User: The target is the helix-turn-helix domain protein from Bythopirellula.

Target sequence: MDIYSEDRITLNQLAKECSRNPSTIWRWHLNGVRGVKLETYVEGGCRFTSRQAHRRFQQRCTDAANGTSPQPKTSIQRERDIQRAEAELAEMGL

Starting binder: SNPAGISDEQLLETFKDYSYEDVMLALKAGYLAYTGNKEATLEVLRRKAESGKISQDFLDNAMFFVALFENGVSKERLERVARRLQ

Backbone model:
């Protein structure tokens, strides 16, 4: 299926329809989820997706989740890194 | 070039419902994650969101800034765009 012939929608409009923060939809395009990226294209200097591309993204994410391995184990070094990050964030008021 | 394929107007649209102060704080948190230990910093932010110390929107915005940095959008451009929220 050619995404250019599908039902065009902007990423921000998709966010509204999904009741999601637009930042999340942009991350789906930029980095993806579990190795699955939202398909997009550029036209006239603007980035679009399609309703069909969103449905393909949902299906592929569902398939990836069903095949995904358990979460990585924590380690002593990871906990030290987390404690350091907590201190750094606290310095900026977080 | 057009890093990440996102315009300043699209960035503004994404952040229009948040205060300048909240956006700048999310940007700083994202920059800390990007320039330091990304996994650890994002995990701390996630734990804070789960406990209600920060909003889910704040976490989403911080993670978005990380993605923008990873895709070549400069900190300086994002700060300039954020100042337009004032």
């Amino acid at each position: 299926m050619d995404i250019y012939s599908e039902d065009r929608i902007t990423l921000n409009q998709l966010a509204k329809e999904c009741s999601r923060n637009p930042s999340t939809i942009w991350r789906w395009h930029l980095n993806g989820v579990r190795g699955v990226k939202l398909e997009t294209y550029v036209e006239g200097g603007c980035r679009f997706t399609s309703r069909q591309a969103h449905r393909r993204f949902q299906q592929r994410c569902t398939d990836a989740a069903n095949g995904t391995s358990p979460q990585p184990k924590t380690s002593i070094q990871r906990e030290r890194d987390i404690q350091r990050a907590e201190a750094e964030l606290a310095e900026m008021g977080l | 070039s057009n890093p990440a394929g996102i315009s300043d107007e699209q960035l503004l649209e994404t952040f229009k419902d948040y205060s300048y102060e909240d956006v700048m704080l999310a940007l700083k948190a994202g920059y800390l994650a990007y320039t330091g230990n990304k996994e650890a910093t994002l995990e701390v932010l996630r734990r804070k969101a789960e406990s209600g110390k920060i909003s889910q929107d704040f976490l989403d915005n911080a993670m978005f800034f990380v993605a923008l940095f990873e895709n070549g959008v400069s900190k300086e451009r994002l700060e300039r765009v954020a100042r337009r929220l004032q």

Expert: All structures and binding effects here are model predictions, so experiments might show something different.

User: The first step makes L25K in the binder's helix 2 and M63E in helix 4. What happens?

Expert: The pair is predicted to be harmless, with no gain. L25 rests against target M92 and L94, while lysine keeps only L94. E63 adds a salt bridge to target R27, which methionine only leans on, but binder D60 loses its own bridge there, so the changes may cancel. The starting design remains the incumbent, the best so far.

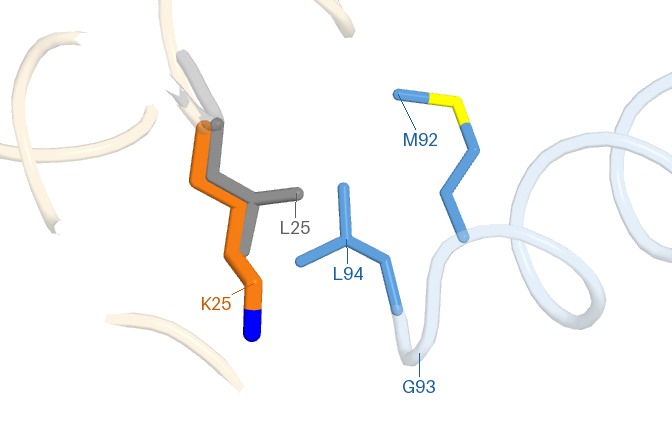
L25K near target M92, G93 and L94, with the old side chain gray, the new one orange and target residues blue. The close-ups each come from a single predicted structure, whose polar contacts are dashed; the text follows the consensus of the predictions, so the two can differ.

User: What about E13K, in helix 1?

Expert: Predicted affinity holds steady. E13 lies against target N12, which lysine only grazes. Since the charge can be reversed, this contact probably matters little. The edit is not kept.

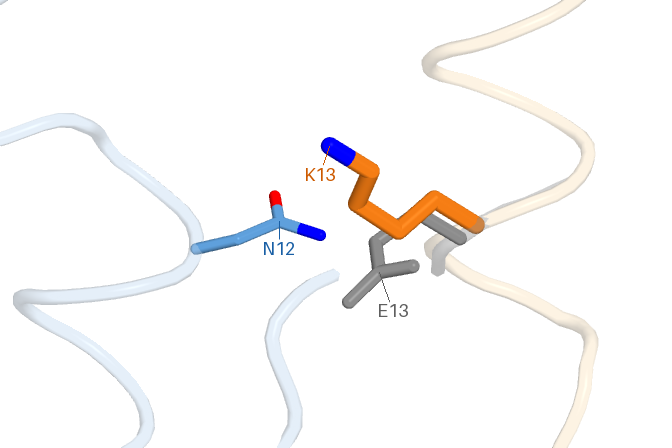
E13K beside target N12.

User: And I6W in the opening loop, with L45F and R47S in helix 3?

Expert: Predicted affinity falls sharply, and no reliable bound arrangement emerges. In the incumbent, I6 touches target W26, L45 touches target L89, and binder R47 lies on target I82, near the like charge of R78. The larger rings may not fit, but no single edit can be blamed. All are dropped.

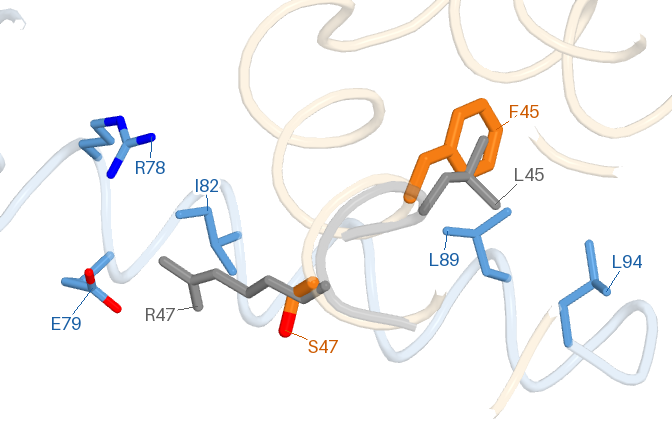
R47S and L45F laid onto the earlier design's pose, with target R78, E79, I82, L89 and L94.

User: What does D17E do, in the loop after helix 1?

Expert: It is predicted to be harmless. Neither acid makes lasting contact with the target, so the extra length has nothing to act on. The incumbent stays.

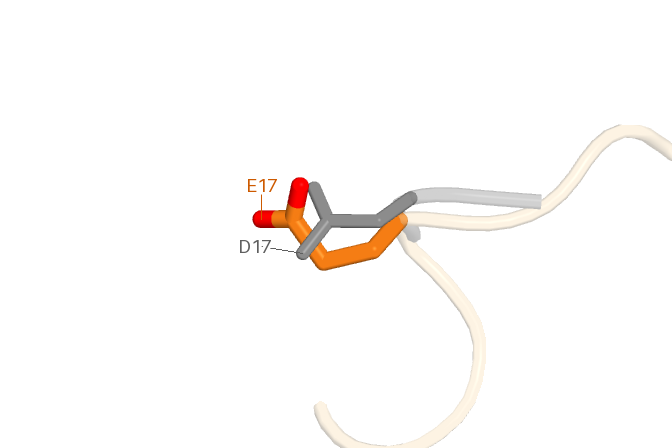
D17E, with no target residue close enough to draw.

User: How does T14S fare, in helix 1?

Expert: It is predicted to be harmful and is discarded. Threonine sits against target P22 and S23, whereas serine, a methyl group smaller, only brushes P22 and W26. Hydrogen bonds from binder D60 to target T24 and binder N61 to target S23 also vanish, suggesting that the whole patch loosens.

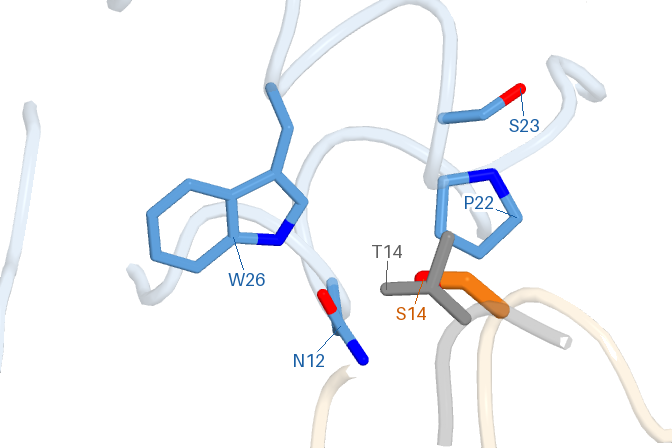
T14S among target N12, P22, S23 and W26.

User: And T14I at the same position?

Expert: Predicted affinity rises greatly, giving a new incumbent. Isoleucine keeps target P22 and S23 and also reaches W26. It is branched like threonine but larger and wholly nonpolar, which probably suits the proline and tryptophan rings. The gain comes even though binder D60 loses its salt bridge to target R27 and E13 leaves target N12.

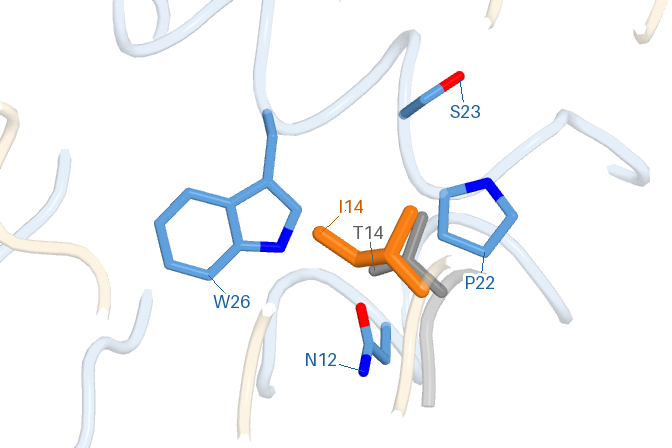
T14I among target N12, P22, S23 and W26.

User: Next is G36K, in helix 2.

Expert: Predicted affinity hardly moves. Glycine has no steady target contact, and lysine only skims target E88, apparently too loosely for the opposite charges to help. The incumbent is unchanged.

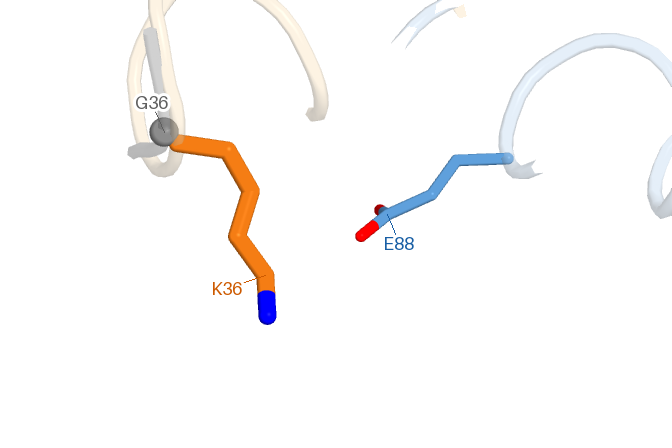
G36K near target E88.

User: What about T41I in helix 3 with D60N in helix 4?

Expert: Together they are predicted to be very harmful, and neither is kept. I41 adds target A85 to threonine's contact with L89. D60 lies against target N21 and hydrogen-bonds to T24, while neutral asparagine only hovers nearby. Hydrogen bonds from binder N61 to target N21 and binder N37 to target D81 also go. Either the lost charge or the added bulk could be unsettling the fit.

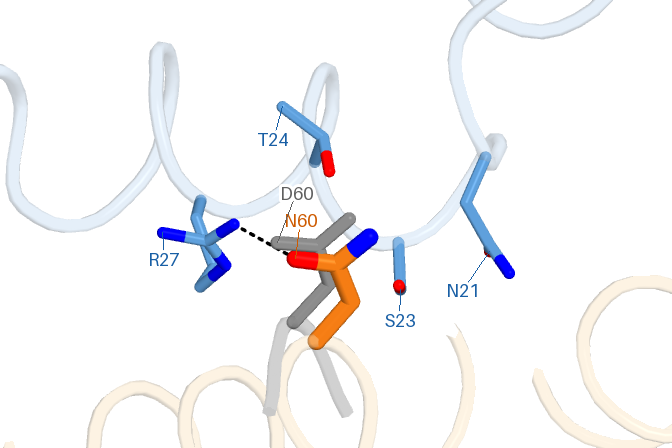
D60N with target N21, S23, T24 and R27.

User: And Y18S, in the loop after helix 1?

Expert: This edit is predicted to be harmless. Tyrosine hydrogen-bonds to target N21 and the short serine does not reach it, so that bond appears dispensable. With no gain, the incumbent stands.

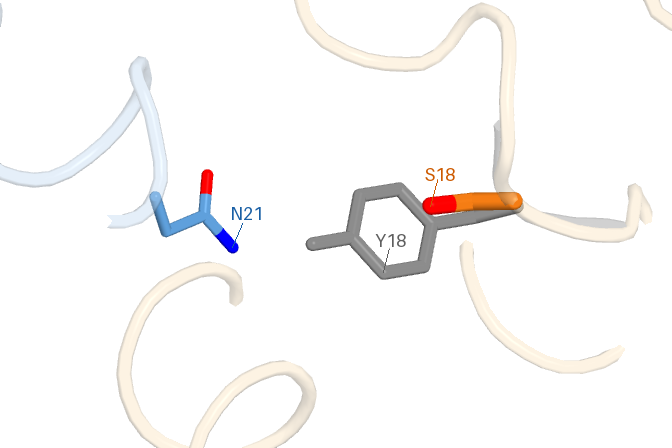
Y18S near target N21.

User: What comes of Q10E in helix 1 with D57S in helix 4?

Expert: Predicted affinity stays level, so neither is adopted. E10 keeps glutamine's contact with target W26 and adds a hydrogen bond to the backbone of target R47. Binder D60 also regains its salt bridge to target R27. However, S57 gives up aspartate's hydrogen bond to target N21, perhaps offsetting these additions.

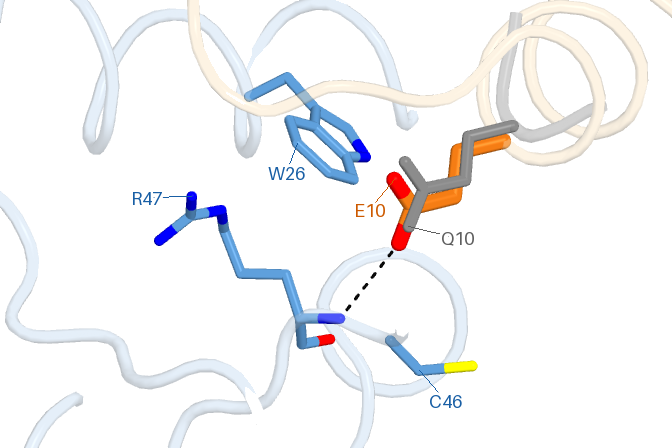
Q10E with target W26, C46 and R47.

User: Now L32E in helix 2, V44I in helix 3 and F64W in helix 4?

Expert: Predicted affinity falls steeply, with no dependable placement of the binder, and the set is dropped. In the incumbent, L32 meets target E88, L89 and M92; V44 meets target I82, A85, E86 and L89; and F64 meets target S23, W26 and L30. An acid beside E88 or extra bulk at the other sites could each disrupt the packing.

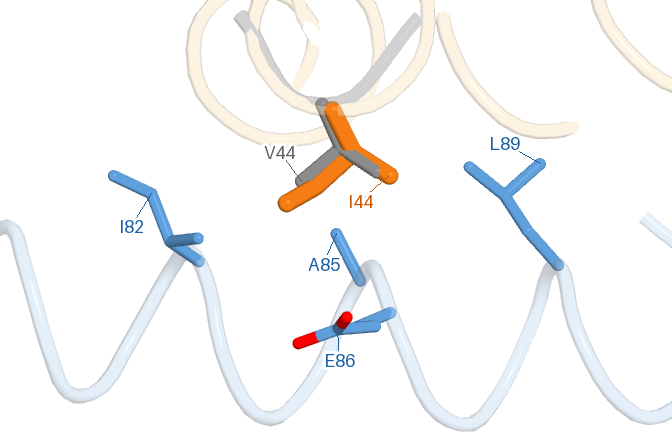
V44I with target I82, A85, E86 and L89.

User: How about L25Q in helix 2 with I54D in the loop before helix 4?

Expert: The pair is predicted to be harmless but is not kept. Like lysine earlier, Q25 retains target L94 and loses M92. D54 gives up isoleucine's faint touch on L94, and binder K48 and F58 stop packing there too. That packing may be expendable, or a new salt bridge from binder R47 to target E79 may compensate.

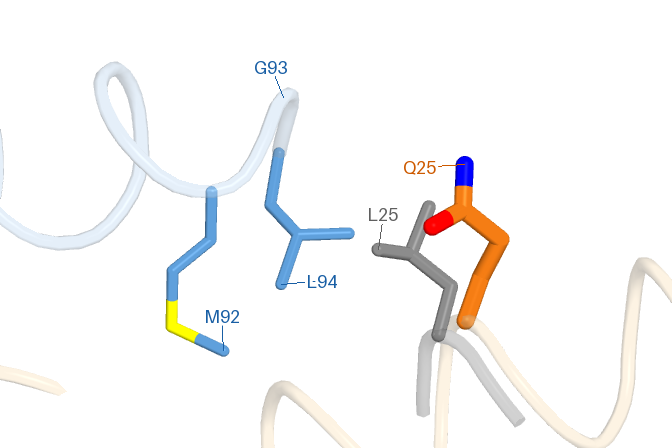
L25Q near target M92, G93 and L94.

User: What about Y18S again, with M63Q in helix 4 and K75E in helix 5?

Expert: The combination is predicted to be helpful and becomes the incumbent. Q63 keeps methionine's packing on target R27 and adds a hydrogen bond, as an amide can with arginine. Binder L68 gains contact with target L30, S18 again loses target N21, and position 75 stays clear of the target. Y18S is neutral alone, which points toward the other edits, though neither is isolated.

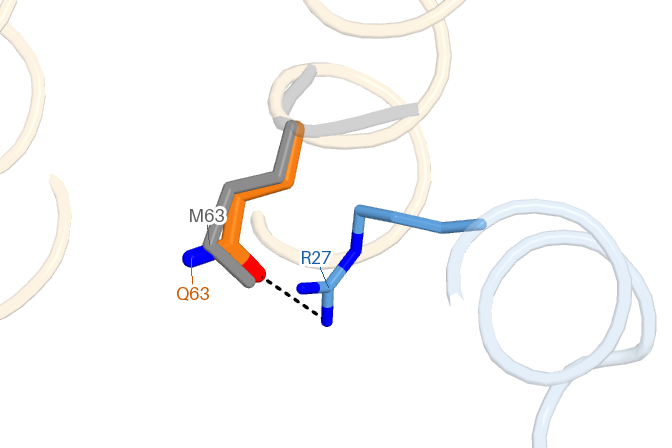
M63Q beside target R27.

User: And A4W in the opening loop, with F64Y and A67W in helix 4?

Expert: They are predicted to be severely harmful and are discarded. Before, A4 brushes target H29 and L30, F64 sits on target S23, W26 and L30, and A67 fits against target R27 and N31. None of the replacements holds a steady contact, and binder I6 and Q10 lose target W26. The added bulk may keep this face from seating, though the responsible edit is unclear.

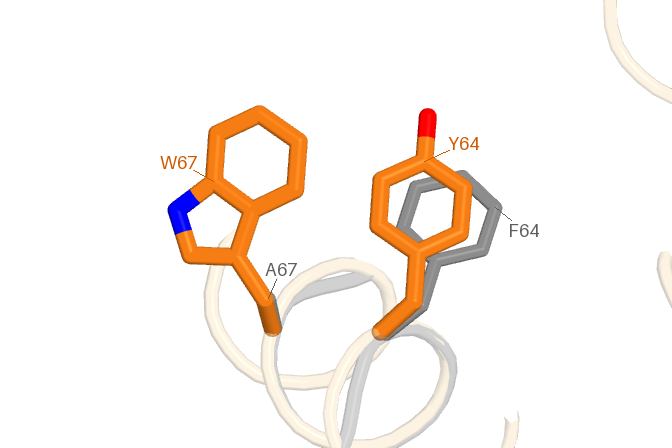
F64Y and A67W, with the old binder laid onto the new pose and no target residue close enough to draw.

User: What does A4I do with L68H, in helix 4?

Expert: Predicted affinity falls a long way, so the incumbent stays. I4 turns alanine's light touch into packing on target L30, and its backbone hydrogen-bonds to target R47. H68 still touches L30, but binder Q10 loses target W26 and N61 loses its bond to target N21. Crowding around L30, or a polar ring replacing leucine, could be the cause.

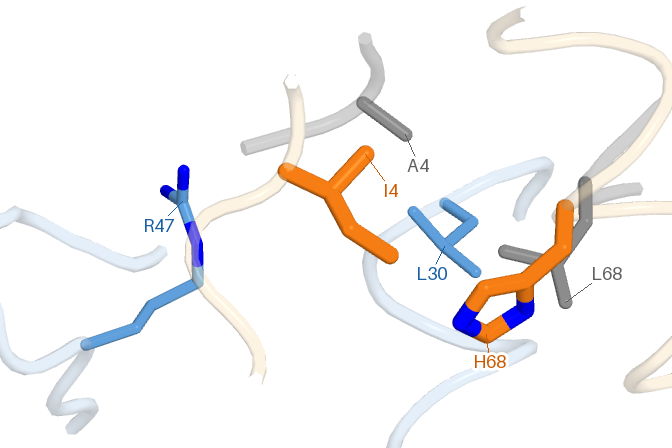
A4I and L68H with target L30 and R47.

User: Next come D22S and G36K in helix 2, with R47E in helix 3.

Expert: Predicted affinity is essentially unchanged, and the set is not adopted. Position 22 stays away from the target, while K36 forms a salt bridge with target E88. The edit at 47 loses target I82 and trades a like charge at target R78 for another at E86, so it probably just moves the repulsion.

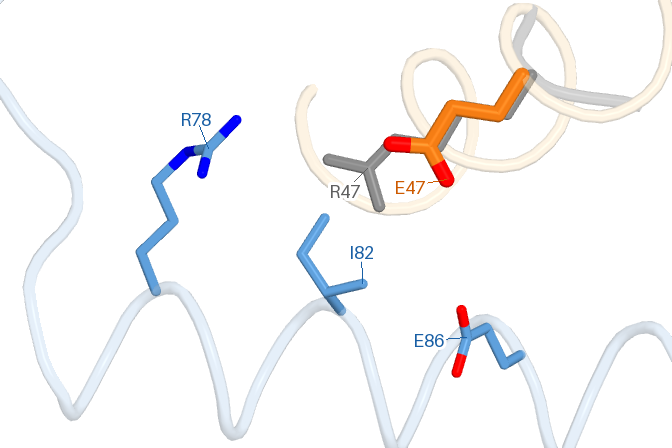
R47E with target R78, I82 and E86.

User: And G36K with F58V, in helix 4?

Expert: Predicted affinity rises, and both edits enter the incumbent. K36 only skims target E88, and valine loses phenylalanine's contact with target L94. Binder L25 also leaves target M92, and D60 loses its bond to target T24, so the contacts do not explain the gain. The earlier neutral results with G36K hint at F58V, but it is never tried alone.

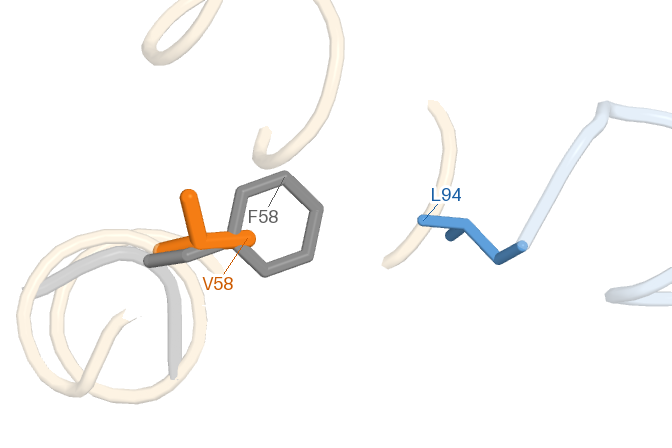
F58V near target L94.

User: Which design is best overall, and what does this target want?

Expert: The best is this last incumbent, carrying T14I, Y18S, G36K, F58V, M63Q and K75E. Its predicted affinity is far above the start's, and its interface is modelled with confidence.

Final binder: SNPAGISDEQLLEIFKDSSYEDVMLALKAGYLAYTKNKEATLEVLRRKAESGKISQDVLDNAQFFVALFENGVSEERLERVARRLQ

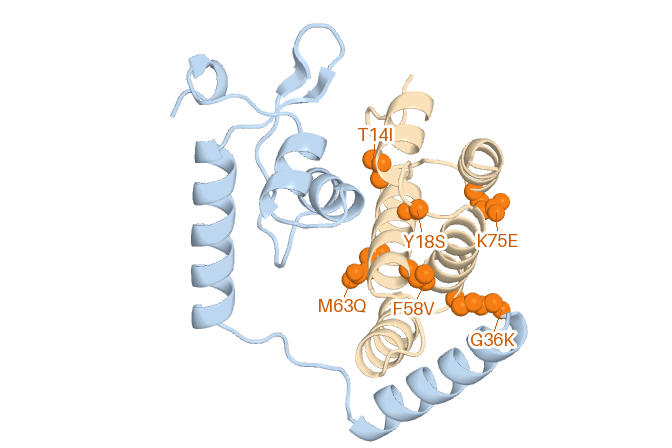
The whole final complex, with the target pale blue, the binder pale orange and side chains that differ from the start as orange spheres.

The predictions favor a binder that covers two patches. At target P22, S23, W26 and L30, they favor a branched nonpolar side chain at binder position 14, with isoleucine well ahead of threonine and serine behind both. Binder I6, Q10 and F64 complete this packing. Around it, polar binder residues D57, D60 and N61 meet target N21, Q63 meets target R27, and E70 and N71 meet target N31.

At target I82, L89, M92 and L94, the favored designs keep compact, mostly nonpolar side chains at binder L32, A40, T41, V44 and L45, with K48 hydrogen-bonding to the backbone of target L94. Binder positions 13, 17, 18, 25 and 36 are tolerant, and extra salt bridges bring no clear predicted benefit.

The predictions argue against shrinking binder position 14. They also suggest avoiding added bulk at 4, 6, 41, 44, 45, 64 and 67, an acid at 32, histidine at 68 and loss of the acid at 60, although each of these warnings comes from edits made in combination.